Researcher: The target is DNA polymerase III subunit chi from Pseudomonadota, with this sequence: MLQRVDFYILNSHQDQDRWRILSTLLGRQWLKGHRFHIHCRDQNECAELDSFLWQSDITDFLPHHRLDTEFAGDSPITLGHPQSWPEKRDILVNFDLHLPEAMHSFERVLEIVVQDPVWLDAQRDHYRQFKKMGLTPQIHKLG

The starting design is a 65-residue minibinder: SEEEKERELRALRRRWKAVYKEQYDLLLAKRASGDPEEARRIREDLRVVKIETRRIERRIEEVKR

A model of the two together, with the target as the first chain:
């Protein structure tokens, strides 16, 4: 069940820097056997992120697939949205302003935020919600 | 025909598994390499296989339509 929460806070105001950091984190971790799920706000964001990760030259090989493809079962990294959840995975990366109920089935939740008042407010609210669950998010300030 | 479609999908899926394994093997070989020139060659091979993998995935989706 959910055991750990990590918040990554960037100095950037640009949403794409979240995706660059995501790509780096995934590239370092996927070979360790972790199975990731990336939760996007909607289908359009999911498709855009899928394209971004495919086109990224940050890592040499980053296998990832949307849940609605036949390749998802073989993929260490899946992408979804509110109507598209995997049966069982280890680490959830949340890119939504809302904490999804499905998060309780993951061992770990990651959030990556930029310097935007709406996102920073949401993260403070998420922090309070996690504290009520007995979890203290680990804070990582990135430059 | 439906039978031709199924044969093509089986062949494409076999190829997909092969190129997926090839990418994994190339990545491990690159990580094990101590020679910068060899690592550069492997990186180029990875780029080529990555492109081929995407073409196969697209073709599978086209045939299924």
């Amino acid at each position: 069940m959910l055991q750990r929460v990590d918040f990554y806070i960037l100095n950037s105001h640009q949403d794409q820097d979240r995706w660059r950091i995501l790509s780096t984190l995934l590239g370092r971790q996927w070979l360790k056997g972790h199975r990731f799920h990336i939760h996007c706000r909607d289908q359009n964001e999911c498709a855009e992120l899928d394209s971004f990760l495919w086109q990224s030259d940050i890592t040499d090989f980053l296998p990832h697939h949307r849940l609605d493809t036949e390749f998802a079962g073989d993929s260490p990294i899946t992408l979804g949205h509110p109507q598209s959840w995997p049966e069982k995975r280890d680490i959830l990366v949340n890119f939504d302003l809302h904490l999804p109920e499905a998060m309780h089935s993951f061992e770990r939740v990651l959030e990556i935020v930029v310097q935007d008042p709406v996102w920073l407010d949401a993260q403070r609210d998420h922090y309070r919600q996690f504290k009520k669950m007995g979890l203290t998010p680990q804070i990582h300030k990135l430059g | 025909s439906e039978e031709e479609k199924e044969r093509e999908l089986r062949a494409l899926r076999r190829r997909w598994k092969a190129v997926y394994k090839e990418q994994y093997d190339l990545l491990l070989a690159k990580r094990a390499s101590g020679d910068p020139e060899e690592a550069r060659r492997i990186r180029e091979d990875l780029r080529v296989v990555k492109i081929e993998t995407r073409r196969i995935e697209r073709r599978i989706e086209e045939v299924k339509r």

Modeller: Nothing here is measured in a lab: both the structures and the effect of each swap are computed predictions.

Researcher: After Y20K, is the binder predicted to attach better than before?

Modeller: No, about as before. On the binder's first helix, Y20 rests against the target's F61 and P63 and hydrogen-bonds to the backbone of D74. Lysine only grazes the target's P63 and H65, while the binder's Y24 picks up P63 and its E57 picks up W54. Those new contacts may offset the loss. The starting sequence remains the working design.

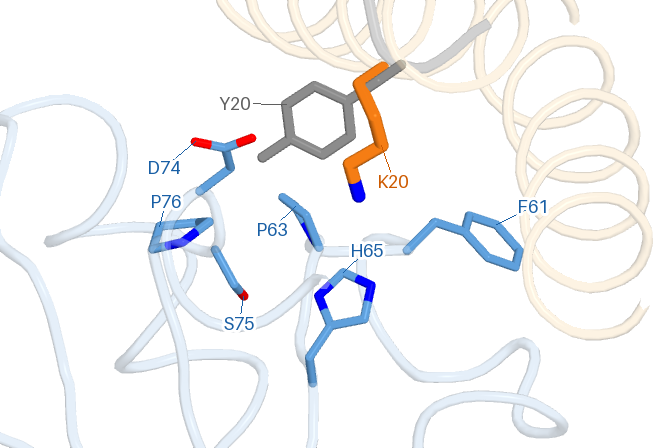
Y20K near the target's F61, P63, H65 and D74, with the old side chain gray, the new one orange and target residues blue. Dashes in these pictures mark polar contacts in a single prediction; only those that persist from model to model count as bonds in the text.

Researcher: If we make I60Y, do we lose predicted affinity?

Modeller: Yes, it falls sharply. The binder's I60, on the second helix, makes a hydrophobic contact with F71 in a target loop. With tyrosine there, the prediction finds no reliable way to place the binder. A longer, hydroxyl-bearing ring may fit poorly where isoleucine sits.

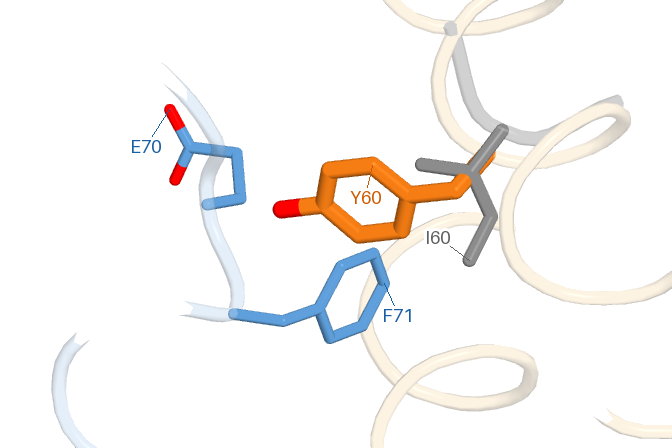
I60Y beside the target's E70 and F71.

Researcher: Would you class R54F+E61D as affinity-enhancing, affinity-reducing or neutral?

Modeller: Affinity-reducing, by prediction. Both swaps are on the second helix, where the binder's R54 lies against the target's W54 and its E61 sits near the like-charged E70. Neither replacement keeps a consistent contact. Arginine can lay its long, flat-tipped side chain along a tryptophan, and phenylalanine may lack the reach, but either swap could be responsible.

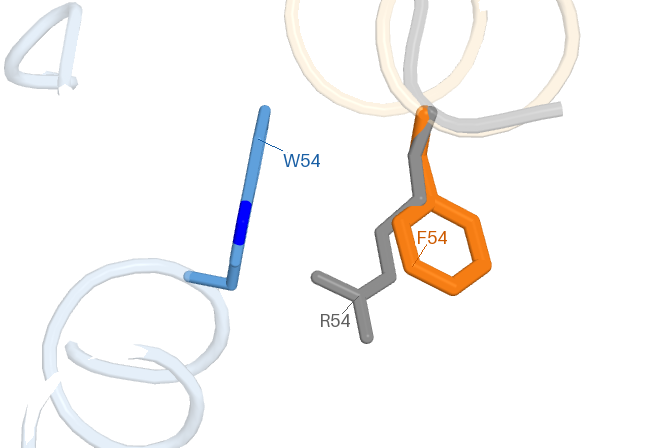
R54F beside the target's W54.

Researcher: Is I60G favourable or unfavourable for binding?

Modeller: Strongly unfavourable in the prediction, and the binder's placement becomes uncertain. Glycine removes the side chain that meets the target's F71, and it also tends to loosen helices. Since both a larger and a smaller residue fare badly, this position seems to need a hydrophobic group of about isoleucine's size.

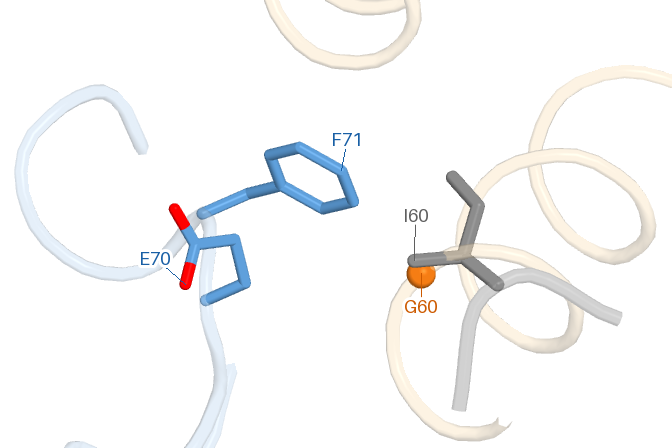
I60G beside the target's E70 and F71.

Researcher: Does the binder attach better after R13V+Q23V?

Modeller: No, it is expected to attach far less well. On the first helix, the binder's R13 forms a salt bridge with the target's E70, and its Q23 leans on F61. Valine is short, uncharged and less suited to a helix than either. No dependable complex emerges, and this round cannot divide the loss between the swaps.

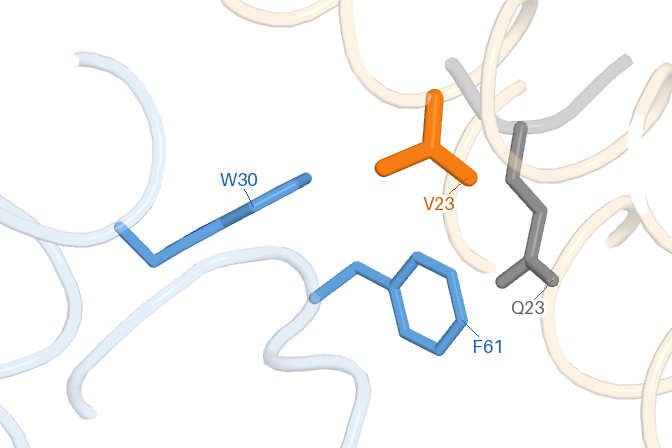
Q23V near the target's W30 and F61.

Researcher: Do we lose affinity with L46I+K64M?

Modeller: Yes, predicted affinity drops steeply, with no trustworthy binding arrangement. On the second helix, the binder's L46 touches the target's D60, and its K64 forms another salt bridge with E70. Methionine cannot supply that charge, while isoleucine moves the branch point closer to the backbone. The missing charge is a plausible cause, though it is not tested alone.

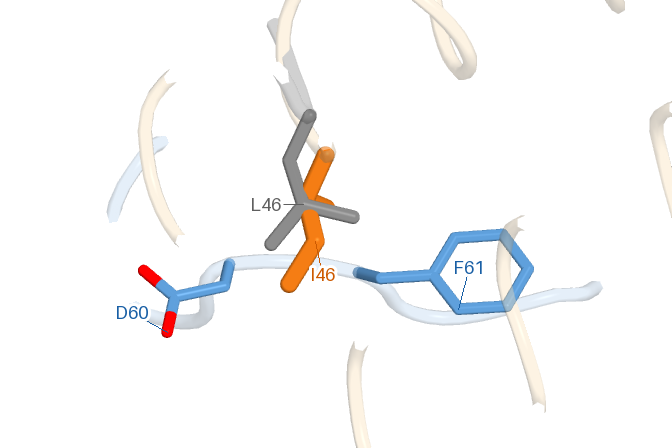
L46I near the target's D60 and F61.

Researcher: How would you classify Y20F+E57D?

Modeller: As strongly affinity-reducing in the prediction, which cannot settle on a position for the binder. Phenylalanine lacks the hydroxyl that Y20 can offer the target's D74 backbone. Aspartate shortens the binder's E57, which reaches from the second helix to hydrogen-bond with the target's H65 and lie against F71. Y20K gives up the same backbone bond at little cost, so I suspect E57D, without proof.

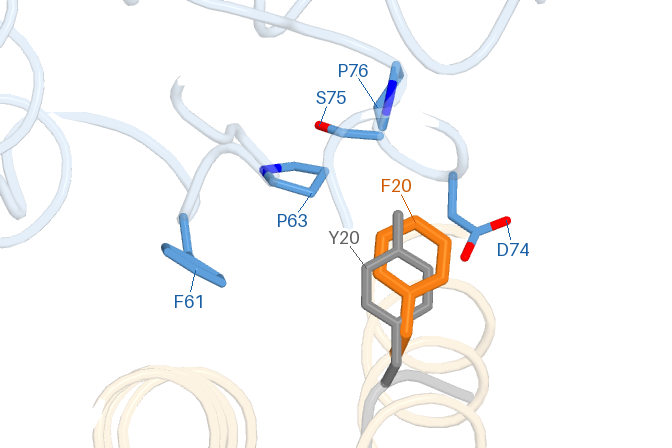
Y20F near the target's F61, P63 and D74.

Researcher: Is K30G+R54Y favourable or unfavourable?

Modeller: Unfavourable, as modelled. The binder's K30, on the first helix, touches the target's D60 and forms a salt bridge with it, and glycine does neither. Tyrosine at binder position 54 still meets the target's W54. The binder's L46 gains F61 and its E57 gains W54, but these do not make up the difference. The lost bridge, a looser helix or the replaced arginine could each contribute.

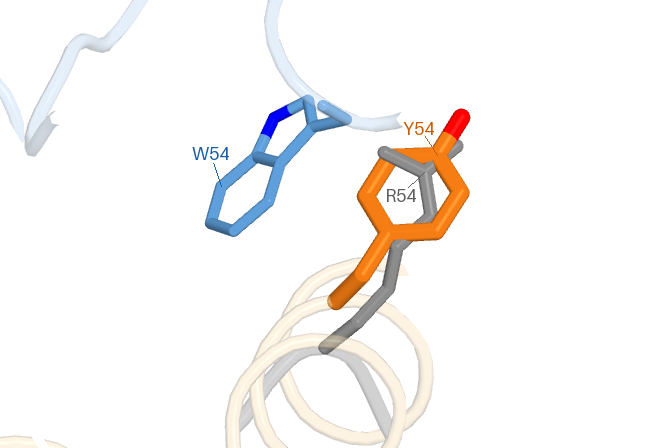
R54Y beside the target's W54.

Researcher: With R13V alone, does the binder attach better?

Modeller: No, it is predicted to attach far less well, and its placement is again unreliable. So this swap is enough to produce a large loss without Q23V. The likely reason is that valine cannot pair with the target's E70 as arginine does.

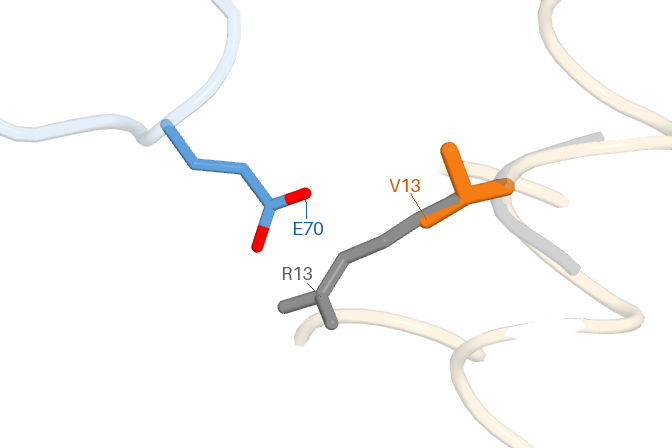
R13V near the target's E70, with the variant laid onto the earlier design's pose.

Researcher: If we make Y24M+I60D, do we lose affinity?

Modeller: Yes, computed affinity falls a long way, and no convincing complex forms. The binder's Y24, on the first helix, covers W30 and L31 on a target helix, and methionine offers a flexible hydrophobic chain in place of its ring. I60D puts a negative charge where isoleucine meets the target's F71, close to the acidic E70. The other swaps of I60 make that the likelier cause, but the effect of Y24M stays unknown.

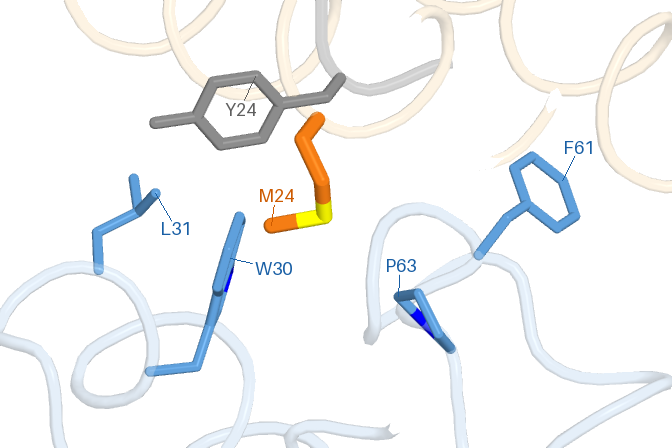
Y24M near the target's W30, L31, F61 and P63.

Researcher: Is E61S affinity-enhancing, affinity-reducing or neutral?

Modeller: It is predicted to be affinity-reducing. The binder's E61 sits near the target's E70, so removing its charge might seem helpful, and serine makes no lasting contact. The contacts do not explain the loss. Glutamate may support the binder's own helix better than serine or aspartate does.

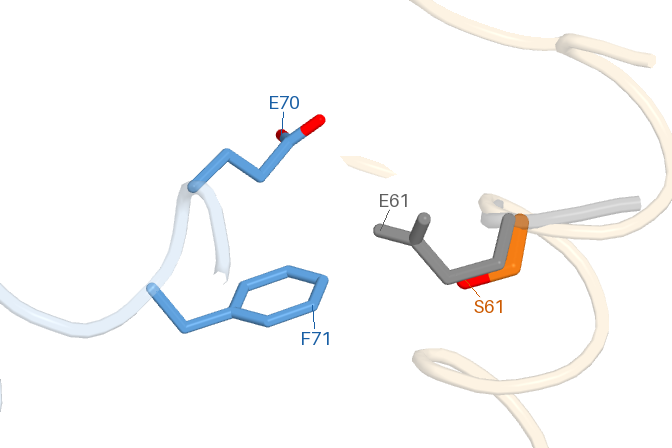
E61S near the target's E70 and F71.

Researcher: Is R13N favourable or unfavourable for binding?

Modeller: Very unfavourable, by prediction, and the binder has no well-defined position. Asparagine can form hydrogen bonds, but it is short and neutral, so it cannot reproduce the salt bridge to the target's E70. Polarity alone appears insufficient here.

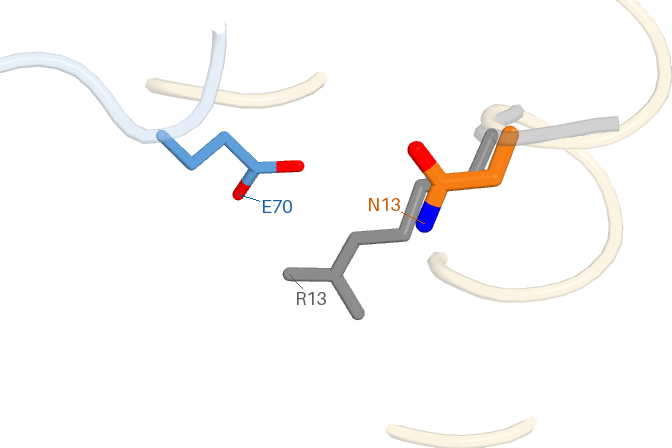
R13N near the target's E70, with the variant laid onto the earlier design's pose.

Researcher: After R13Q+E57L, does the binder attach better?

Modeller: No, far less well in the prediction, with no credible arrangement of the two proteins. Glutamine is longer than asparagine but still has no charge for the target's E70. Leucine could in principle touch the target's F71, yet cannot make the binder E57's hydrogen bond to H65. The result fits the other swaps of R13, so it says little about E57L itself.

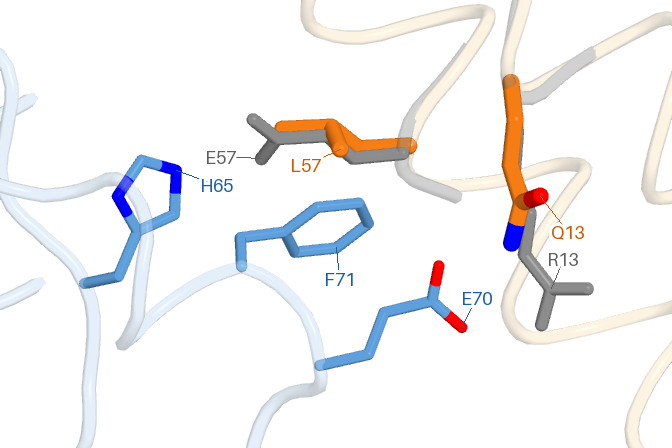
R13Q+E57L near the target's H65, E70 and F71, with the variant laid onto the earlier design's pose.

Researcher: If we make Y20N+Y24I, do we lose affinity?

Modeller: No, we are predicted to gain it, and this becomes the working design. The binder's N20 only brushes the target's P63 and D74, giving up tyrosine's packing and backbone bond. Its I24 keeps W30 and trades L31 for P63.

Elsewhere, the binder's L28 now meets the target's W30, R31 reaches G27, and K50 hydrogen-bonds to the backbone of L53, while R43 loses its salt bridge with D60. Replacing two bulky rings may let the first helix settle more snugly against the target's hydrophobic patch. Neither swap can take the credit alone.

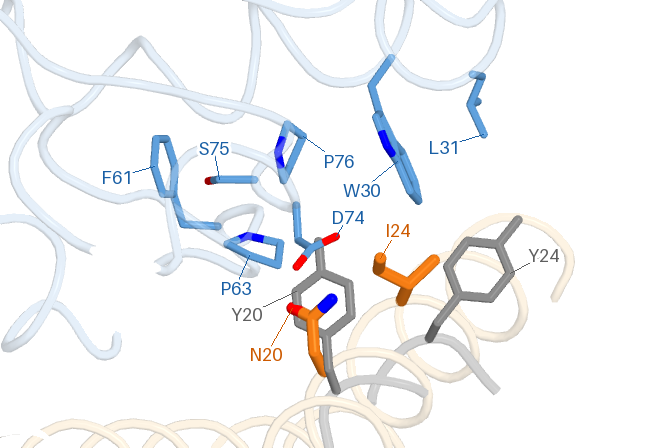
Y20N+Y24I near the target's W30, L31, F61, P63 and D74.

Researcher: How would you classify K17F+L28F on that working design?

Modeller: Affinity-reducing, as computed, so it is not carried forward. Both are on the first helix. The binder's K17 forms a salt bridge with the target's D74 in the working design, and phenylalanine finds no stable partner. At binder position 28, the contact shifts from the target's W30 to L31.

The binder's Q23 also loses P63, L27 loses L62, and K50 loses its bond to L53, while its R31 comes near the target's positive R28. The lost bridge and new repulsion could explain the decline, but the swaps are not separated.

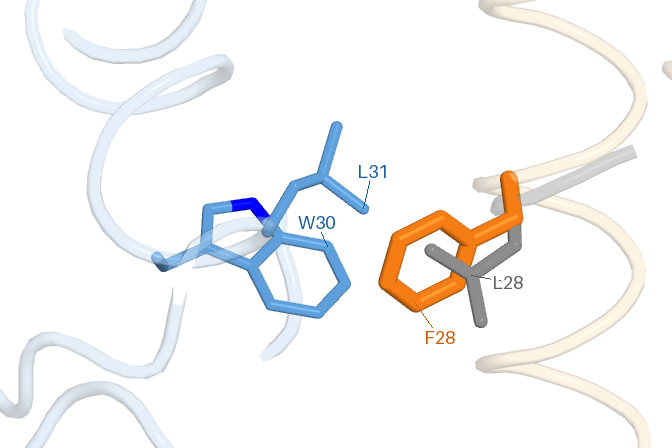
L28F beside the target's W30 and L31.

Researcher: Is R31E favourable or unfavourable?

Modeller: Favourable in the prediction, and it joins Y20N+Y24I in the working design. On the first helix, the binder's R31 lies against the target's G27 and L31. Glutamate keeps L31, and both touches the target's R28 and forms a salt bridge with it. Placing a negative charge beside that arginine is the likely benefit.

The neighbouring contacts adjust too. The binder's L28 moves from W30 to L31 and K50 gains F61, while Q23 eases away from P63 and L27 from L62.

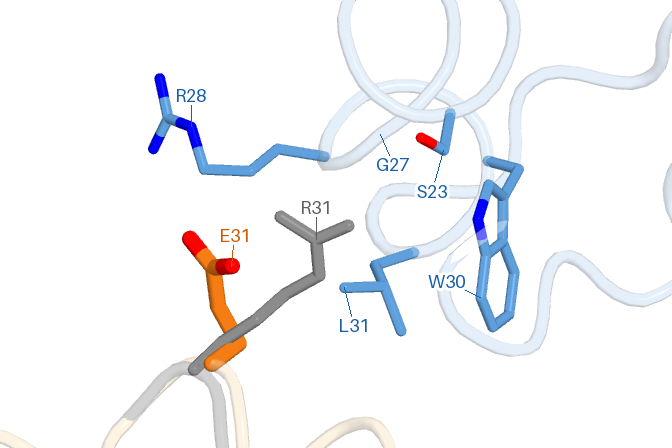
R31E near the target's G27, R28, W30 and L31.

Researcher: Does the binder attach better after R10A+E31F?

Modeller: No, it is expected to attach less well, so the working design stands. Binder position 10, early in the first helix, has no regular target contact as either arginine or alanine. Phenylalanine at binder position 31 still touches the target's L31 but loses R28 and the salt bridge. That supports the value of a negative charge here, although R10A could have an indirect effect.

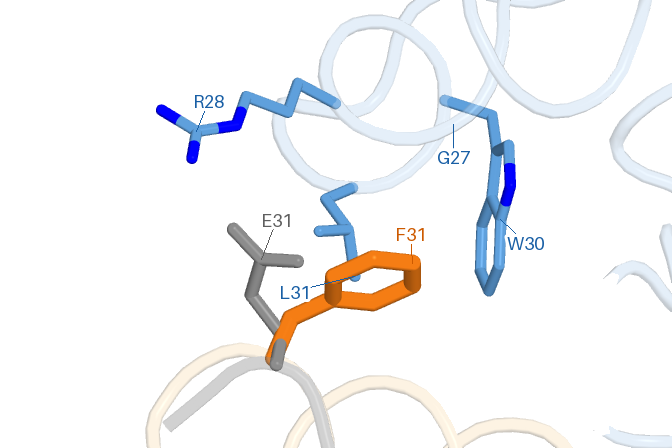
E31F near the target's G27, R28, W30 and L31.

Researcher: If we make Q23E, do we lose affinity?

Modeller: Yes, predicted affinity falls substantially, and the swap is dropped. In the working design, the binder's Q23 only skims the target's F61 and P63. Glutamate sits against P63, but the binder's E31 loses its salt bridge with R28, and its R43 and L46 both lose F61. A charge beside this hydrophobic loop may be costly to bury and may shift the binder, which would explain why so small a change is felt on both helices.

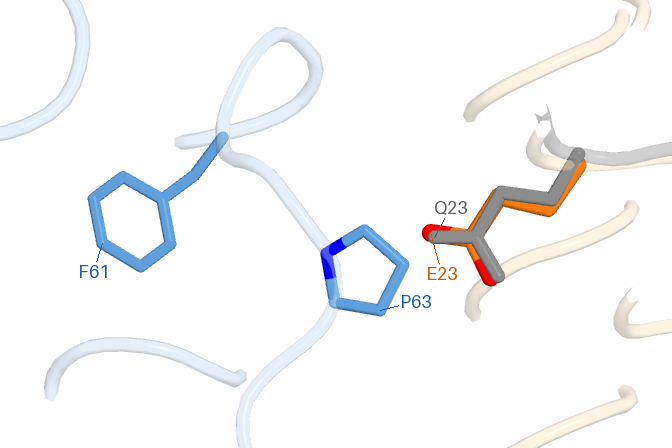
Q23E beside the target's F61 and P63.

Researcher: Which design is best overall?

Modeller: The one carrying Y20N+Y24I+R31E. It is predicted to bind far better than the start, with a confidently modelled interface. Its sequence is: SEEEKERELRALRRRWKAVNKEQIDLLLAKEASGDPEEARRIREDLRVVKIETRRIERRIEEVKR

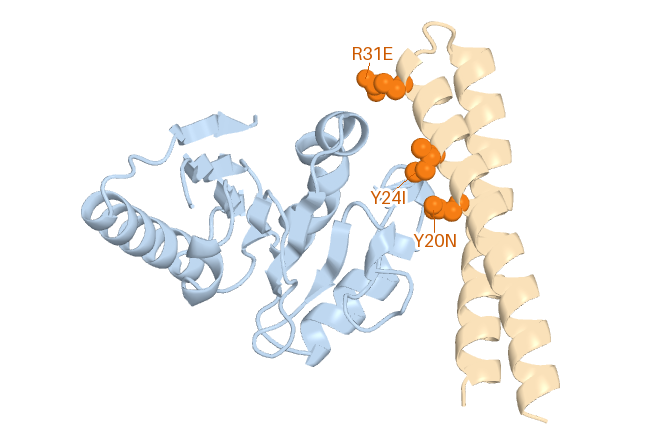
The whole final complex, with the target pale blue, the binder pale orange and the side chains that differ from the start as orange spheres.

Researcher: What does this target want from a binder?

Modeller: The predictions favour hydrophobic contacts flanked by matched charges. At one end, the binder's I60 and W16 meet the target's F71, R13 and K64 pair with E70, and E57 hydrogen-bonds to H65. Single swaps make the strongest case for a long, positive side chain at binder position 13 and a medium-sized hydrophobic one at 60.

At the other end, they favour the binder's aliphatic I24, L27 and L28 over the target's W30, L31 and P63, with the smaller N20 alongside and an acidic residue at binder position 31 facing R28. In between, the binder's K30 and R43 pair with the target's D60 and R47 with D57, while L46, K50 and R54 cover F61 and W54. Support for those comes only from modelled contacts or paired swaps.

On the binder, the predictions argue against neutral residues at 13, against tyrosine, glycine or probably any acid at 60, and against a negative charge at 23. They also favour keeping E61 despite the like charge nearby. None of the added aromatic rings comes with a predicted gain, even though the target offers several rings of its own.